User: The target is an AraC effector-binding domain-containing protein from unclassified Spirochaetota.

Target sequence: MEYRLERGRSFVLVGMNFFGNPFQAAGAWDEDNEIGSLWKRLMAYLAEFPGAVEASPPGDPAWFEAHVMHPASAATGNYEVFIGAETRAPLEAPPAFVVKSLPARDYAVVSVEGADMAPGWEERLAADAVGRYGRALDRRWGLQRYDSRFTGLGDPGSTLEIWSPLAPGTEDGTAR

Starting nanobody: EVQLVESGGGLVQAGGSLRLSCVASGINFGLHLMAWYRQPPGNERDWVATILLGFIDYADSVKGRFTVSRDNAKNTLYLQMNSLEPEDTATYYCWDGYYRIWGQGTLVTVSS

Folding the sequences together gives this model.
């Protein structure tokens, strides 16, 4: 897999979230798991209220799925899943939406297909990123970036980007 | 300058299949929420399906019979309609949720 390094990226996103274990009730992969349901809820909202979330200017917009760990996530298996788009107007977000702010980080970024996301894919890609850059990850979140190349997990040639935040180094003046 | 043009409608017997196309011009719709709607004769427009990226949601009345797909290279959204029933008779419309525009529609008539 080919990785690239994106330096010093921060995000202000607007969208919807779910907190819980998205796989606990389903037991198996399907499009109706809690993450899939979150995407459908966003789609239903946007169909009713078009323009509630504006993507980036025409020509290069993207949608993001963030997985955000909370202090108890390791013990409970519960975490936040957020889906949304970048915004330059967070104070204009509709009441049904939340604003997610992610601090500046360097990201190890890789393009993957649906077959690359078999169970255990997060740990495998994390290990690859650490091995490539020799830096620990910030394990408090991960991002998936969807642009027009993503047409479905089952579609041949359909891709998305996995953005793995690297932990801030001592050169940033931040405590470890 | 942004335009959606549906095609592929026609007369088909019950149990048959049709594939509708929606060609977008003046836009790159790959990140837009897009939808199919239909308007039965003398009735209001009904939601059929919504697509955002590779995520798709269907109305219960068409689930399992209709499939939405897209071809980004052709800037085209598709609706594959199988196991058609007379109740599927309608003018079918493509909709772009970002620009809030409709196509002109394509008529599908399902005969018994």
């Amino acid at each position: 897999m080919e990785y690239r390094l994106e330096r010093g990226r921060s995000f202000v996103l607007v969208g919807m979230n779910f907190f819980g274990n998205p796989f606990q009730a389903a037991g198996a992969w399907d499009e109706d798991n809690e993450i899939g349901s979150l995407w459908k809820r966003l789609m239903a909202y946007l169909a009713e209220f078009p323009g509630a979330v504006e993507a980036s200017p025409p020509g290069d917009p993207a949608w993001f799925e963030a997985h955000v760990m909370h202090p108890a996530s390791a013990a409970t298996g519960n975490y936040e899943v957020f889906i949304g788009a970048e915004t330059r107007a967070p104070l204009e977000a509709p009441p049904a939406f939340v604003v997610k702010s992610l601090p500046a980080r360097d990201y190890a970024v890789v393009s993957v297909e649906g077959a690359d996301m078999a169970p255990g894919w997060e740990e495998r890609l994390a290990a690859d990123a650490v091995g490539r850059y020799g830096r620990a990850l910030d394990r408090r979140w991960g991002l998936q970036r969807y642009d027009s190349r993503f047409t479905g997990l089952g579609d041949p040639g359909s891709t998305l980007e996995i953005w793995s935040p690297l932990a801030p180094g001592t050169e940033d003046g931040t405590a470890r | 300058e942004v335009q959606l043009v549906e095609s592929g409608g026609g007369l088909v017997q019950a149990g048959g299949s049709l594939r509708l196309s929606c060609v977008a011009s003046g836009i790159n719709f790959g990140l837009h929420l897009m939808a199919w709607y239909r308007q039965p004769p003398g009735n209001e427009r009904d939601w059929v399906a919504t697509i955002l990226l590779g995520f798709i949601d269907y109305a219960d009345s068409v689930k399992g019979r209709f499939t939405v797909s897209r071809d980004n290279a052709k800037n085209t959204l598709y609706l594959q309609m199988n196991s058609l029933e007379p109740e599927d008779t309608a003018t079918y419309y493509c909709w772009d949720g970002y620009y809030r525009i409709w196509g002109q529609g394509t008529l599908v008539t399902v005969s018994s």

All structures and binding effects here are predicted, with no binder made or tested.

What does L33E/G97I do? Binder L33 contacts the target's M43, L46 and A47, while binder G97 grazes its P50 and G51.

Advisor: The modelled interface deteriorates. E33 keeps only target M43, and I97 takes over target A47 and P50 from binder W95. A carboxylate probably suits this nonpolar helix face poorly.

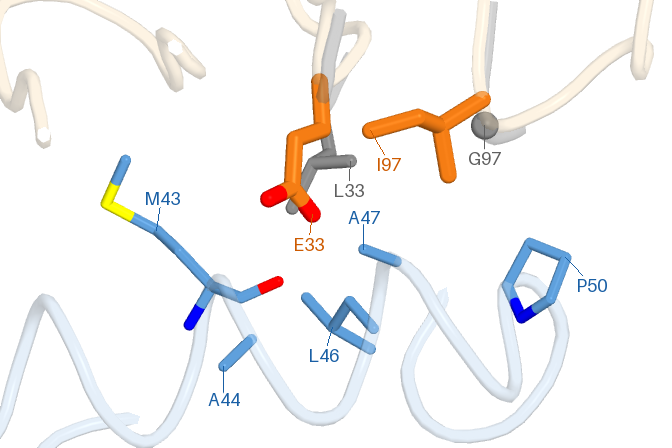
L33E/G97I near target M43, L46, A47 and P50, with old side chains gray, new ones orange and target residues blue. Here and below, any dashes link polar atoms that lie close in one sampled model; the text counts only contacts that most of the models share.

User: And G30E/F55W/I56E/W95I? F55 lies against target W39, M43, Y146 and F150, and W95 against A47 and P50; the others make marginal contact.

Advisor: It is inferior by the score. E30 hydrogen-bonds to target S148 and W55 keeps the same partners, but I95 only brushes target P50. Losing that broad ring may outweigh the gains.

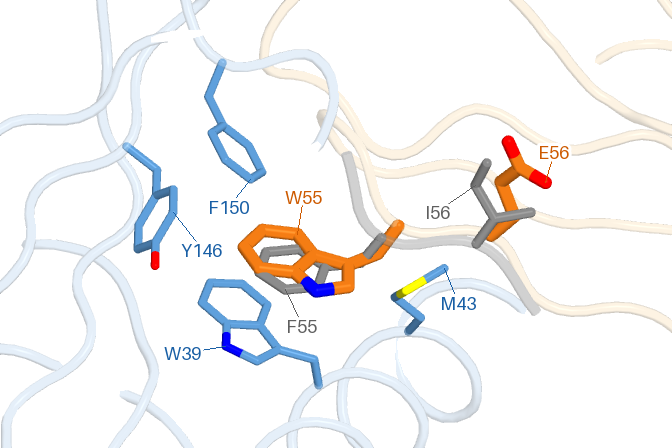
F55W/I56E with target W39, M43, Y146 and F150.

User: What about F29I/F55Y/G97D? Unlike F55, F29 has no lasting target contact.

Advisor: This is inferior to the start. Y55 trades target Y146 and F150 for G36, and D97 hydrogen-bonds to the target's G51 backbone. Contacts lost elsewhere, with target A47 and K40, may contribute.

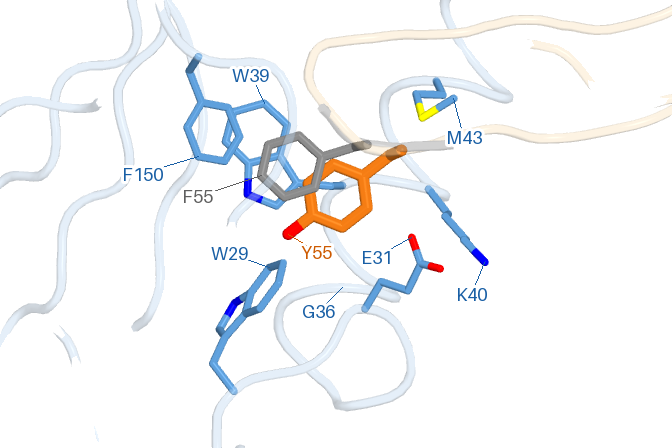
F55Y with target G36, W39 and M43.

User: How does L33P/G54R/W95F fare? G54, in CDR2, skims target F150, T151 and G152.

Advisor: The modelled interface deteriorates sharply, leaving no reliable placement. Proline may distort CDR1, but there are no contacts to judge from.

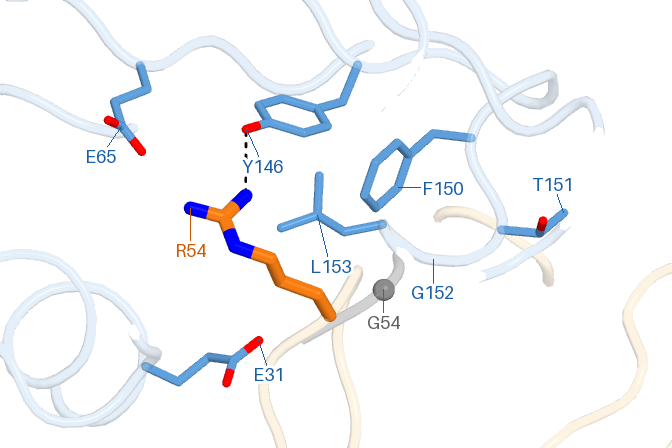
G54R with target F150, T151 and G152.

User: And T50L/L52G/F55G/G97T? T50 and L52 both touch target M43, and L52 also reaches W63.

Advisor: It is far inferior by the score, with no dependable binding geometry. The glycines plausibly strip CDR2 of its hydrophobic anchors.

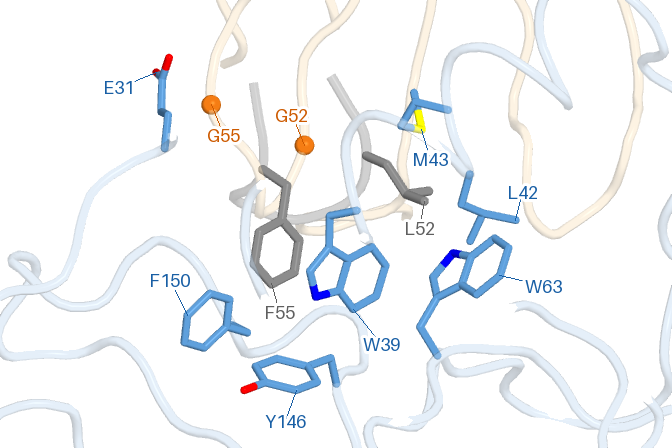
F55G/L52G with target W39, M43 and W63.

User: What of L31A/G97D? L31, in CDR1, touches target P61 and D147 and forms a backbone hydrogen bond with W63.

Advisor: The score is essentially unchanged, so the start remains the best design so far. A31 keeps the backbone bond and D97 bonds to target G51, but binder F55 loses target Y146 and F150. Gains and losses may cancel.

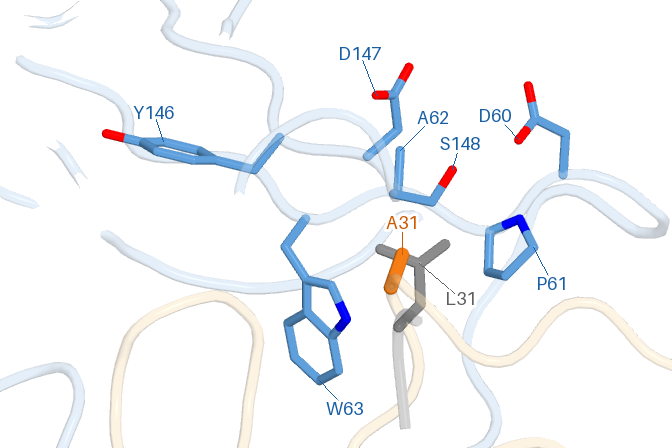
L31A with target P61, W63 and D147.

User: Suppose L31A/F55Y replaces those same leucine and phenylalanine side chains?

Advisor: The modelled interface improves, and both substitutions carry forward. A31 retains leucine's partners, Y55 meets target G36, W39 and M43, and binder H32 and Y98 gain target P61. Binder K63 also no longer sits near the like-charged target K40. Neither substitution brings improvement in its earlier combination, so the benefit seems to depend on context.

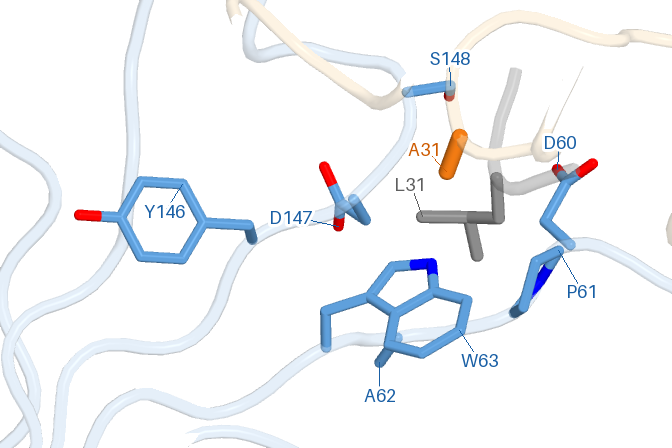
L31A beside target P61, W63 and D147.

User: From there, what about N28D/L52G/D57L/Y98R? N28 bonds to target S148, L52 touches W39, M43 and W63, D57 touches K40, and Y98 lies along the target's A55–P61 stretch.

Advisor: By the score it is far inferior, and its placement is uncertain. Removing L52 is again a suspect, though not isolated.

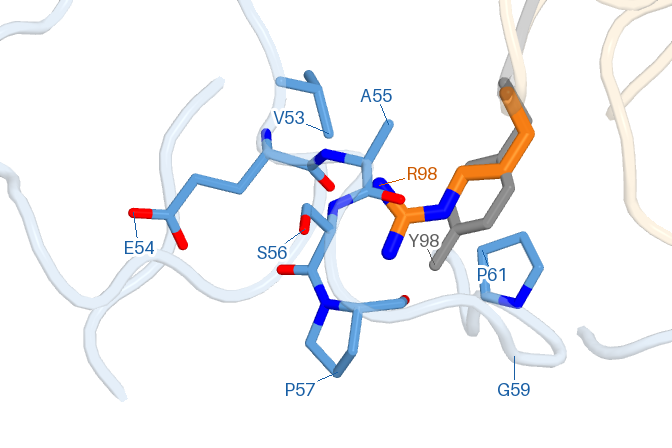
Y98R, laid onto the earlier design's pose, with target A55, G59 and P61.

User: And G54Q/G97D/Y98S? Both glycines only graze target loops, while Y98 also bonds to the target's P57 backbone.

Advisor: This is superior and becomes the best design so far. Q54 contacts target F150 and bonds to the L153 backbone, D97 bonds to target G51, and S98 keeps target P61. Binder framework residues Y37 and W47 engage target A47. New hydrogen bonds to exposed backbone may explain the gain.

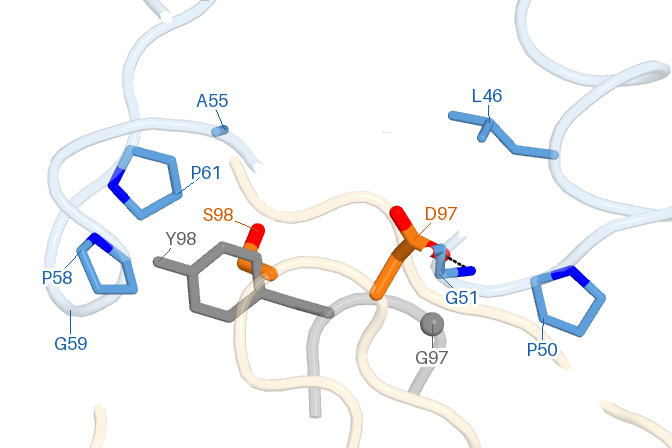
Y98S/G97D with target P50, G51 and P61.

User: How about L33F/L52K/Y55I? L33 now touches target L46, while L52 and Y55 share target W39 and M43.

Advisor: The modelled interface deteriorates severely, and no trustworthy arrangement emerges. Burying lysine's charge in a hydrophobic patch could be costly.

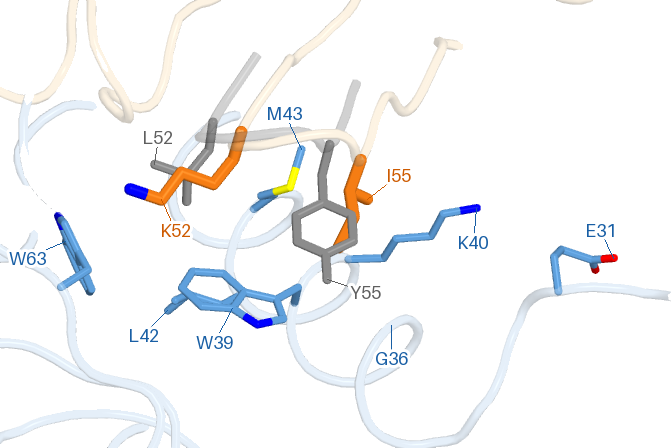
Y55I/L52K with target W39, M43 and W63.

User: What does M34L/D57L/Y99L/R100K do? M34 lacks steady contact, D57 brushes target M43, Y99 bonds to target G59, and R100 to target G51 and V53.

Advisor: It is superior by the score, and all four are kept. L57 rests against target K40, M43 and A44, and K100 retains the bond to target V53. L34 and L99 offer little or no contact. Leucine covering the helix seems the likeliest benefit, although no round isolates it.

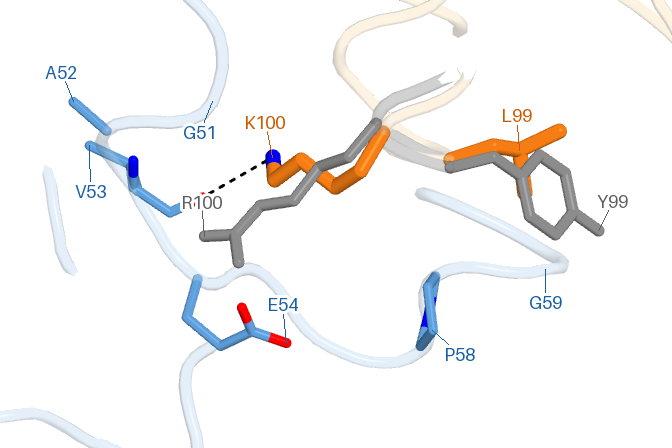
R100K/Y99L with target G51, V53 and G59.

User: And G30Q/A31F/Q54W? A31 engages target W63 and D147, while G30 and Q54 now make only glancing contact.

Advisor: The modelled interface deteriorates. Q30 stays peripheral, F31 adds target P61 and S148, and W54 meets target Y146, F150 and L153. The backbone bond to target W63 disappears, perhaps because the added bulk shifts CDR1.

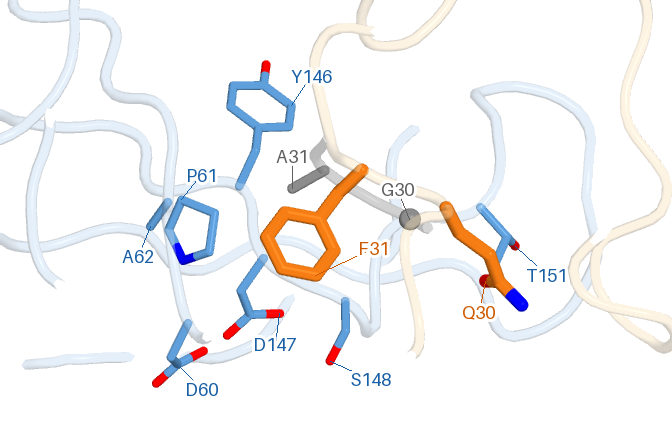
A31F/G30Q with target P61, D147 and S148.

User: What about Y55G/L57F/L99M? Y55 spans target E31, G36, W39, K40 and M43, L57 covers the same helix, and L99 skims target P58 and G59.

Advisor: The result is inferior by the score. M99 settles against target G59, but G55 loses nearly all contact and F57 loses target K40. Uncovering the helix is the probable cost.

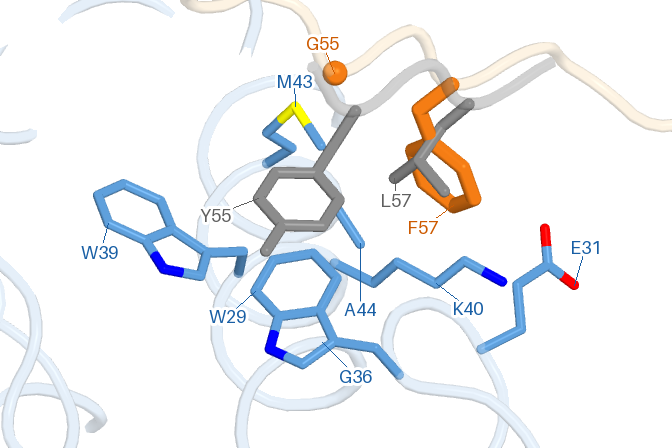
Y55G/L57F with target W39, K40, M43 and A44.

User: And A31I/T50L/Y55F? A31 bonds to target W63, while T50 and Y55 both contact target M43.

Advisor: The modelled interface deteriorates, even though each new side chain reaches more target residues. Binder D97 loses its bond to target G51, and binder S98 leaves target P61, so the extra packing may come at CDR3's expense.

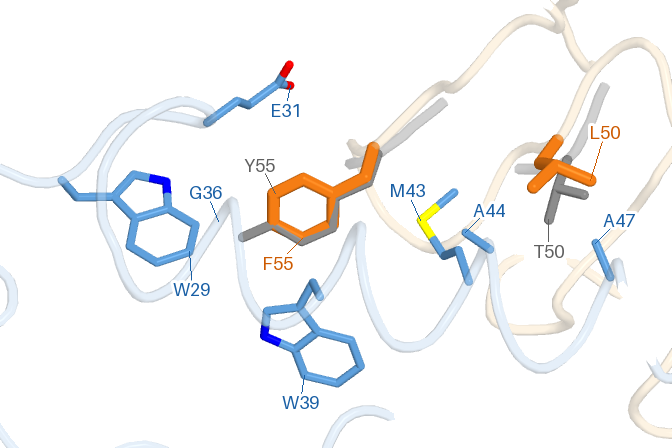
Y55F/T50L with target W29, W39, M43 and A47.

User: How does L52P/L53I/Y55F/K100R fare? L52, L53 and Y55 surround target W39, L53 also touches Y146 and F150, and K100 meets target G51 and V53.

Advisor: It is far inferior by the score, without a credible docked position. Proline may bend CDR2 out of shape, though no contacts are available to confirm that.

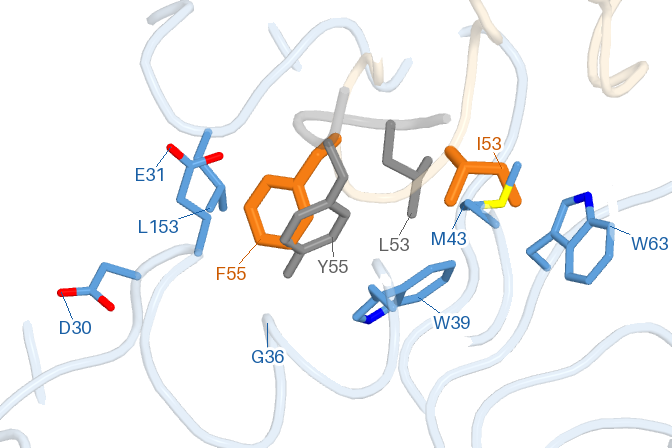
Y55F/L53I with target W39, M43 and W63.

User: Which design is best overall, and what does this target want?

Advisor: The best carries L31A/M34L/G54Q/F55Y/D57L/G97D/Y98S/Y99L/R100K and is far superior to the start by the score.

Its sequence: EVQLVESGGGLVQAGGSLRLSCVASGINFGAHLLAWYRQPPGNERDWVATILLQYILYADSVKGRFTVSRDNAKNTLYLQMNSLEPEDTATYYCWDDSLKIWGQGTLVTVSS

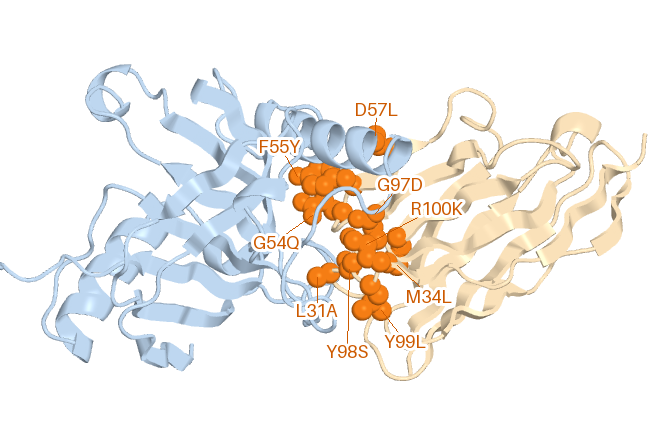
The final complex, with the target pale blue, the binder pale orange and substituted side chains as orange spheres.

The predictions favor a hydrophobic CDR2, with L52, L53, Y55 and L57 covering the target's W39–A44 helix face and nearby W63, Y146 and F150. Binder L33 and W95 extend that nonpolar contact to target L46 and P50. Around this core, they favor a small residue at binder position 31, keeping its backbone bond to target W63, and polar D97 and K100 bonding to the target backbone at G51 and V53.

They disfavor glycine, proline or lysine at binder position 52, replacing L33 or W95, removing the ring at 55, and enlarging A31. Each of these occurs alongside other substitutions, so individual blame remains an inference.